# Design review: an antibody Fv against a YozE SAM-like protein

The starting design is an antibody Fv that sits across a target loop and the neighbouring helices. Its target is a YozE SAM-like domain-containing protein from Sphingomonadales, possibly a single domain of it. All structures and binding effects here are computed predictions, not laboratory measurements.

Target sequence: MPDTNDPESYLRKREPFGRWLIAQRDRGDWVDDLANAARGDRTFPKDGDPEAVRAHLRAQQADGDVFQAVDDAETDWLSY

Starting design: VH: QITLKESGPTLVKPTQTLTLTCTFSGFSKSLGGVGISWIRQPPGKALEWLASIIWYDQKYYNPSLKSRLTVTKDTSKNQVVLTMTNMDPVDTATYYCARDYAWGFEYWGQGTLVTVSS VL: DIQMTQSPSSLSTSVGDRVTITCRASQDISDYLAWYQQKPGKAPKLLIYDASNLASGVASRFSGSGSGTDFTFTISSLQPEDVATYFCQQGKSLHVTFGQGTKLEIK

The predicted pose of the binder on its target:
């Protein structure tokens, strides 16, 4: 459902979250570390949405703080 | 800078177990965030992927060789170790370790030729 | 397994010529395709990833294109230092596979 405070939500035609994430660099925050790790993981869901990425990380038993990086990345991806 | 180097025996007899060590350095993050793969190349033939150890210690093996392969890592020594059992002359090849990157392999060790013969 | 069929198997051309090498996958691999250069006695060197992206430090005369099953690698103007074997690699499946290579020589 579109966010009534984000008029572009229903017009969104953005690249898959996984592909956007692995291109991130030089941000100065922990999304850089997540992106770098994803580029080195051949099983990472490159064409996946944020939940596919979370499911992947849960299956790998990732540290809890990495999910905060995913949350931050998703917020920026939705605004891009 | 990022380096990888293979070490281990260069001559093994048929049926013996091969153990190879990949020693690496220059990675900016812990080994847990870095994928390392083993790949071999028989003389004059195509490269063949053997095994990977990736983020959070997940391990993957070439299905045709899976019963013979084990990959482990020791982060305290910056090493990944490949073990391959029941070696045969057809396993003669140059063995490489490489860093996984962008669904390919960006950094490679120099390789070590392993000859399997009586 | 995804088979990678590369052509030609060998190629002999002149300095300055345009070189084209093709790679065909046995099934759709999207853009999960890399190209490598390998000189005798040396490890492979990554040139192209994601079918068309130039790896860091690689000369701009190298390029790649394609998606799906048919991929092309191009050297726009062959240089003497480009004598090597070139091969493709698919990364779509967990079981990564490589082409047999194209040996490139200068006549």

Numbering is sequential along each chain. Target Arg42 forms a salt bridge with heavy-chain Asp100 and hydrogen bonds with heavy-chain Ser52 and the backbone of light-chain Leu94. CDR-H3 lies along the target from Arg39 to Lys46, while CDR-H2 reaches target Gln60 and Ala62. Light-chain Asp31 pairs with target Arg19 and Lys46, and light-chain Asp50 also pairs with that lysine.

## Trial 1: heavy-chain Y101W

Heavy-chain Tyr101 in CDR-H3 rests against target Arg39, and Y101W enlarges its ring. The predicted interface is worse than that of the running best, which remains the starting design.

Tryptophan still meets the arginine, and heavy-chain Ala102 gains contact with target Lys46. However, heavy-chain Trp103 loses its hold on target Arg42 and Phe44, suggesting that the extra bulk shifts the loop.

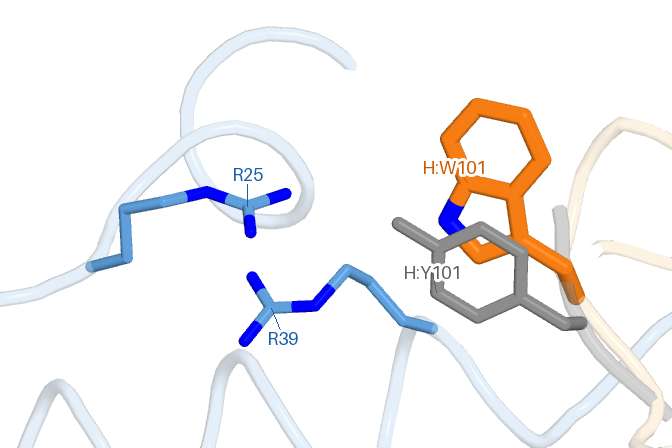
Heavy-chain Y101W beside target Arg25 and Arg39, with the old side chain gray, the new one orange and target residues blue. Here and below, any dashes link polar atoms that lie close in one sampled model; the description keeps to bonds found in a majority of the models.

## Trial 2: light-chain S30G

Light-chain Ser30 in CDR-L1 only grazes target Arg19, and S30G removes its side chain. For predicted binding, the mutation is harmful, and it is dropped.

Glycine makes no consistent target contact. So small a loss hardly explains the result, though glycine may loosen the loop.

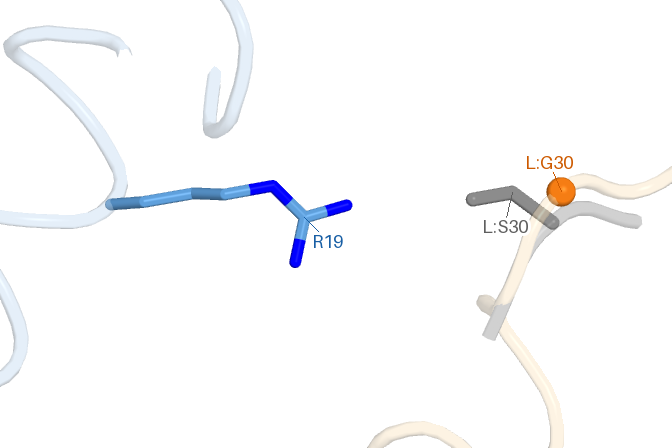
Light-chain S30G near target Arg19.

## Trial 3: heavy-chain Y56N

Heavy-chain Tyr56 in CDR-H2 lies against target Gln60 and Ala62, and Y56N trades its ring for a short amide. The variant underperforms the running best in modelled binding and is set aside.

Asparagine keeps target Gln60 but misses Ala62. Heavy-chain Gln58 also leaves target Gln60, and heavy-chain Trp103 leaves target Arg42. Despite some new contacts elsewhere, these indirect losses may matter more than the ring itself.

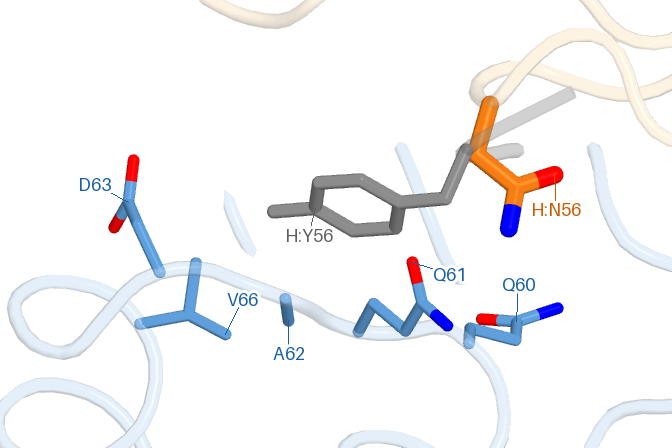
Heavy-chain Y56N with target Gln60, Gln61, Ala62, Asp63 and Val66.

## Trial 4: heavy-chain G35M

Heavy-chain Gly35 in CDR-H1 brushes target Gly40, and G35M gives it a long, flexible side chain. The predicted change in binding is an increase, making this the running best.

Methionine settles against target Asp41 and Arg42, probably filling space that glycine leaves empty. Heavy-chain Tyr101 also gains a hydrogen bond to target Arg39. The improvement comes even though heavy-chain Trp55 loses contact with target Ala37, Asp41 and Leu57.

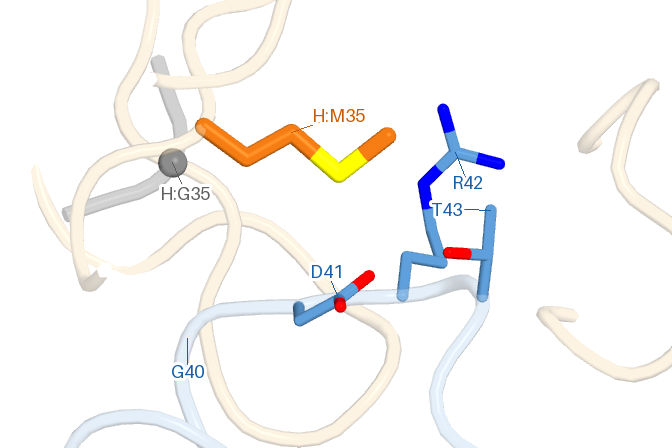
Heavy-chain G35M beside target Gly40, Asp41, Arg42 and Thr43.

## Trial 5: heavy-chain W103Y

Heavy-chain Trp103 in CDR-H3 touches target Ile22, Arg42, Phe44 and Lys46 and hydrogen-bonds to the arginine's backbone. W103Y substitutes a smaller aromatic ring. The predicted interface is far worse than that of the running best, so tryptophan stays.

Tyrosine finds no stable contact, and new interactions with target Gly40 and Arg42 elsewhere in the loop do not compensate. The site appears to need the indole's broad face, its NH donor, or both.

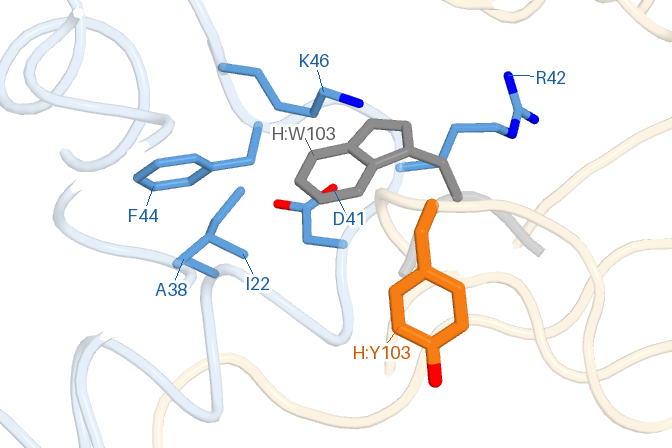
Heavy-chain W103Y among target Ile22, Arg42, Phe44 and Lys46.

## Trial 6: heavy-chain Y101W

Y101W returns on the G35M background, where heavy-chain Tyr101 both touches and hydrogen-bonds to target Arg39. For computed binding, the mutation is very harmful, and it is discarded.

Tryptophan contacts target Arg39 and Gly40 but lacks the hydrogen bond. Heavy-chain Trp103 again loses target Arg42 and Phe44. Seeing this on both backgrounds supports the inference that the larger ring unseats its neighbour.

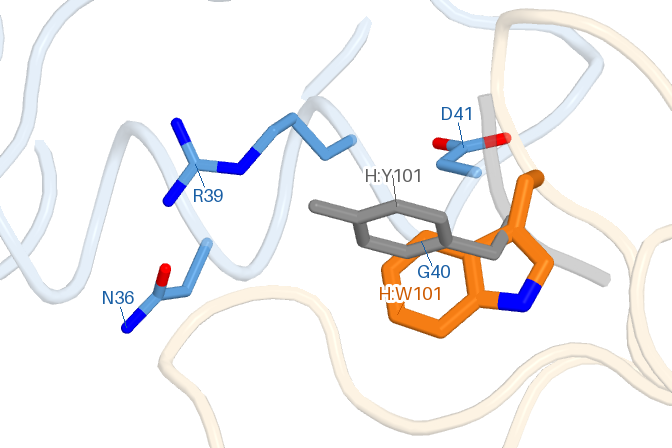
Heavy-chain Y101W with target Asn36, Arg39, Gly40 and Asp41.

## Trial 7: heavy-chain A102H

Heavy-chain Ala102 in CDR-H3 shares a backbone-to-backbone hydrogen bond with target Arg39, and A102H adds an imidazole ring. The variant outperforms the running best in predicted binding, so heavy-chain G35M+A102H goes forward.

Histidine preserves the bond and also lies against the arginine, with no contact changes elsewhere. The likely benefit is extra contact surface that leaves the rest of the loop seated.

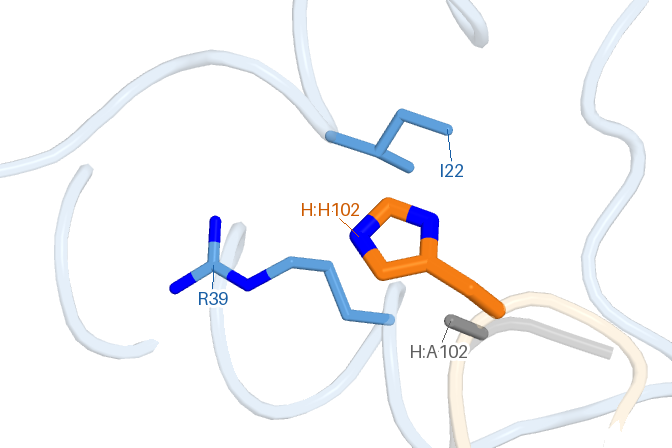
Heavy-chain A102H near target Ile22 and Arg39.

## Trial 8: heavy-chain W103E

W103E puts an acid in place of heavy-chain Trp103, which still contacts target Ile22, Arg42, Phe44 and Lys46. The expected change in binding is a large decrease, and the running best stands.

Glutamate makes no lasting target contact despite the basic residues nearby, and heavy-chain Tyr101 loses its packing against target Arg39. Like tyrosine, glutamate seems unable to fill the indole's place, and its carboxylate cannot donate the hydrogen bond to the target backbone.

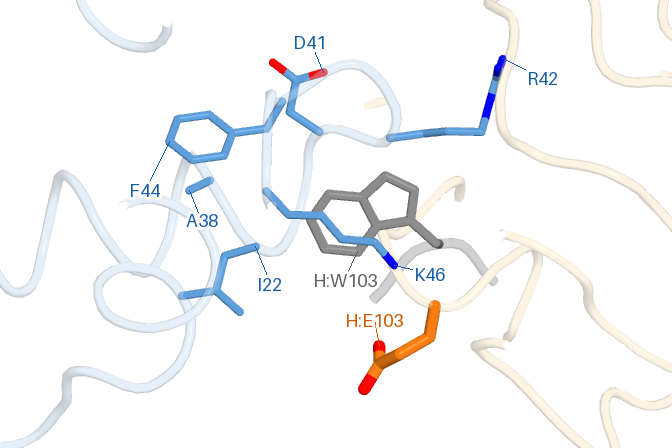
Heavy-chain W103E among target Ile22, Arg42, Phe44 and Lys46.

## Trial 9: heavy-chain H102V

Heavy-chain His102 meets target Arg39 through packing and a backbone hydrogen bond, and H102V makes it branched and nonpolar. The modelled interface is worse than that of the running best, so histidine is retained.

Valine keeps both interactions, but its surroundings change. CDR-H3 gains contacts with target Gly40 and Arg42, while heavy-chain Trp103 loses target Ile22 and heavy-chain Tyr56 loses target Gln60 and Ala62. Branching close to the backbone may alter how the Fv sits.

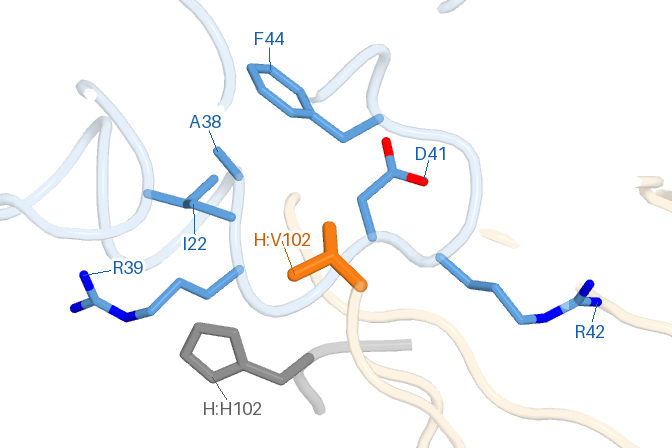
Heavy-chain H102V with target Ile22, Ala38, Arg39 and Arg42.

## Trial 10: heavy-chain G32L

Heavy-chain Gly32 in CDR-H1 has no consistent target partner, and G32L adds a hydrophobic side chain. For predicted binding, the mutation makes little difference and is not kept.

Leucine reaches target Ala37. This contact may be too peripheral to add much.

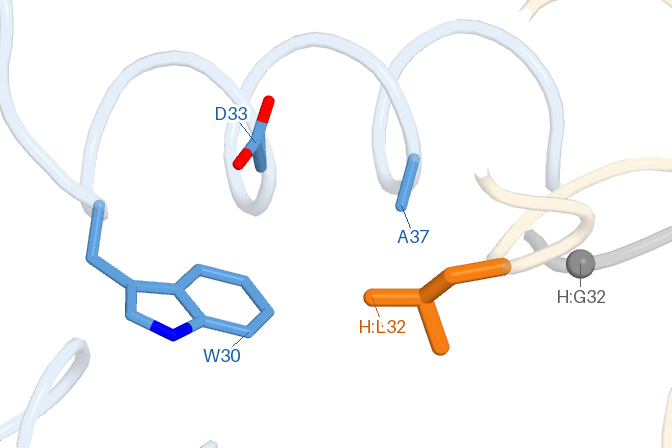
Heavy-chain G32L near target Trp30, Asp33 and Ala37.

## Trial 11: heavy-chain Y56N

Y56N is repeated on G35M+A102H, where heavy-chain Tyr56 still touches target Gln60 and Ala62. The variant's predicted binding roughly parallels the running best, which is unchanged.

Asparagine again keeps only target Gln60. Heavy-chain Ile54 and Tyr101 lose packing against target Asp41 and Arg39, respectively, but heavy-chain Trp103 holds its contacts. That difference suggests the cost in trial 3 is mostly indirect and depends on the background.

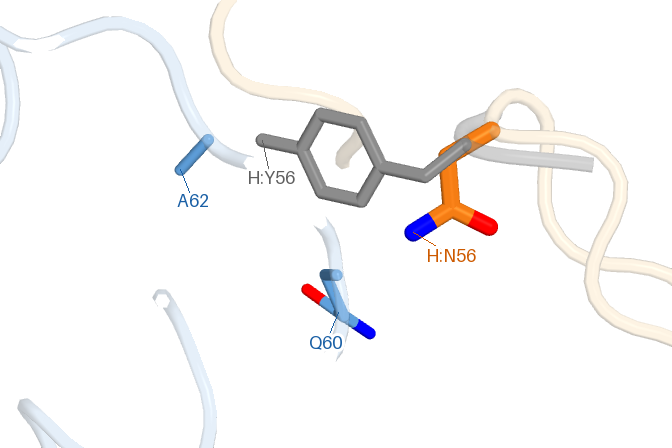
Heavy-chain Y56N beside target Gln60 and Ala62.

## Trial 12: light-chain S93E

Light-chain Ser93 in CDR-L3 has only glancing contact with target Arg42, and S93E introduces a negative charge. The computed change in binding is essentially none, and serine stays.

Glutamate remains just as marginal and forms no salt bridge. It is probably poorly placed to engage an arginine already paired with heavy-chain Asp100.

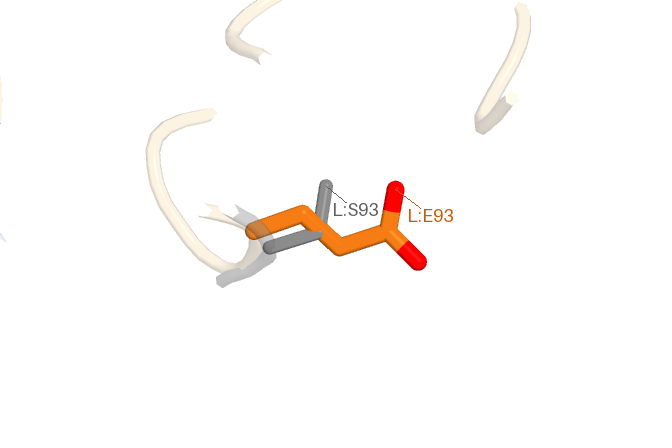
Light-chain S93E, with no target residue close enough to be drawn.

## Trial 13: heavy-chain Q58M

In the running best, heavy-chain Gln58 in CDR-H2 hydrogen-bonds to the backbone of target Ala59. Q58M replaces it with a nonpolar side chain of similar length. The predicted interface is about equal to that of the running best, and the mutation is not adopted.

Methionine gives up the bond and leans on target Gln60, apparently an even trade.

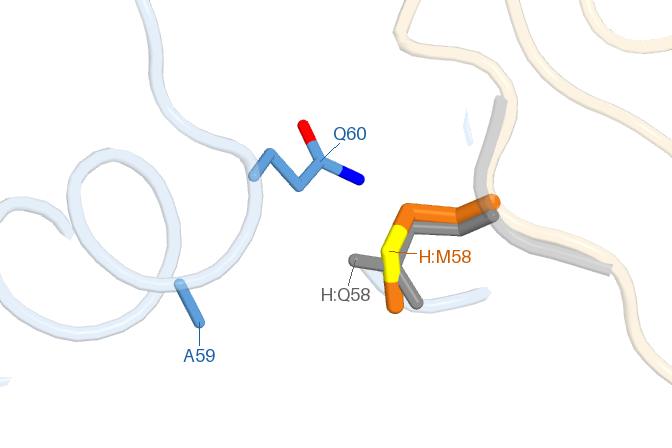
Heavy-chain Q58M beside target Ala59 and Gln60.

## Trial 14: light-chain Y32H

Light-chain Tyr32 in CDR-L1 lies along target Lys46 and hydrogen-bonds to target Asp47. Y32H installs a shorter ring. For modelled binding, the mutation is very harmful, so tyrosine remains.

Histidine keeps the lysine contact but loses the bond to the aspartate. A new hydrogen bond from heavy-chain Ser37 to target Arg42 does not make up for it. The reach of the tyrosine hydroxyl is probably what matters.

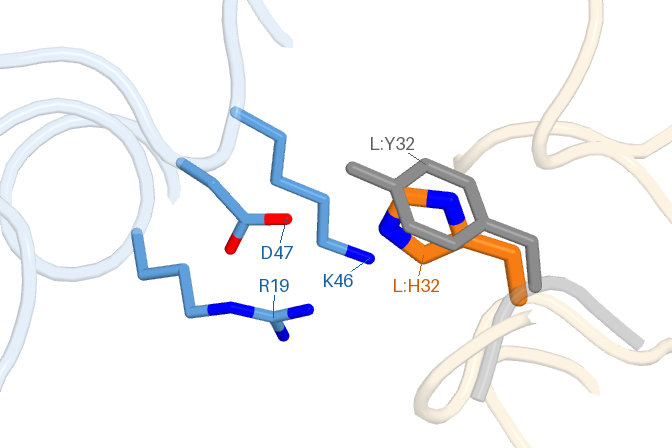
Light-chain Y32H with target Arg19, Lys46 and Asp47.

## Trial 15: heavy-chain M35G

Heavy-chain Met35 rests against target Asp41 and Arg42, and M35G restores the original glycine. The variant underperforms the running best in predicted binding, and methionine is kept.

Glycine again only skims target Gly40, although heavy-chain Ser30 and His102 gain contacts with target Asp33 and Ile22, respectively. Methionine's packing thus appears useful with or without A102H.

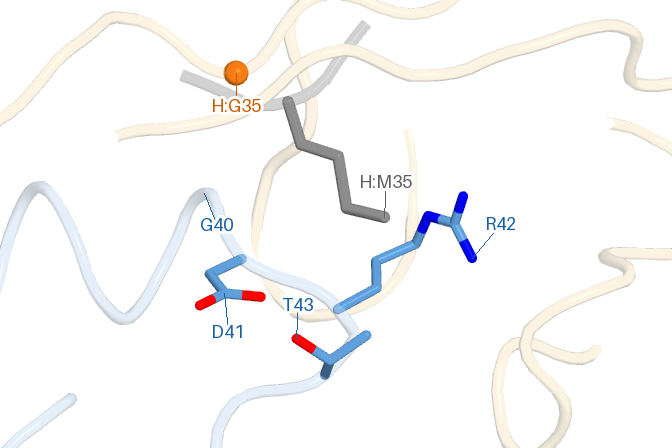
Heavy-chain M35G beside target Gly40, Asp41, Arg42 and Thr43.

## Final design: heavy-chain G35M+A102H

The best design overall carries heavy-chain G35M+A102H with an unchanged light chain. It is predicted to bind far better than the start, with moderate confidence in the modelled interface.

Final sequence: VH: QITLKESGPTLVKPTQTLTLTCTFSGFSKSLGGVMISWIRQPPGKALEWLASIIWYDQKYYNPSLKSRLTVTKDTSKNQVVLTMTNMDPVDTATYYCARDYHWGFEYWGQGTLVTVSS VL: DIQMTQSPSSLSTSVGDRVTITCRASQDISDYLAWYQQKPGKAPKLLIYDASNLASGVASRFSGSGSGTDFTFTISSLQPEDVATYFCQQGKSLHVTFGQGTKLEIK

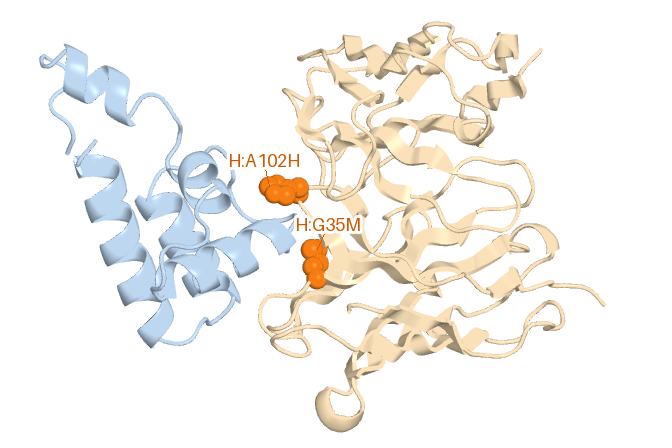
The whole final complex, with the target pale blue, the binder pale orange and the heavy-chain G35M+A102H side chains as orange spheres.

## What this target wants from a binder

The predictions favor a close fit around the target stretch from Arg39 to Asp47. The clearest needs are tryptophan at heavy-chain 103, against target Ile22, Arg42, Phe44 and Lys46, and tyrosine at light-chain 32, reaching target Asp47. Heavy-chain 35 favors methionine over glycine beside target Asp41 and Arg42. At target Arg39, the preferred pair is heavy-chain Tyr101 and His102, with histidine ahead of both alanine and valine.

The final model also keeps salt bridges from heavy-chain Asp100 to target Arg42, light-chain Asp31 to target Arg19, and light-chain Asp50 to target Lys46, though no trial mutates these residues.

Heavy-chain G32L and Q58M and light-chain S93E offer no predicted gain, and heavy-chain Y56N is neutral at best. The predictions argue against glycine at light-chain 30 and, most strongly, against tryptophan at heavy-chain 101, histidine at light-chain 32, and tyrosine or glutamate in place of heavy-chain Trp103.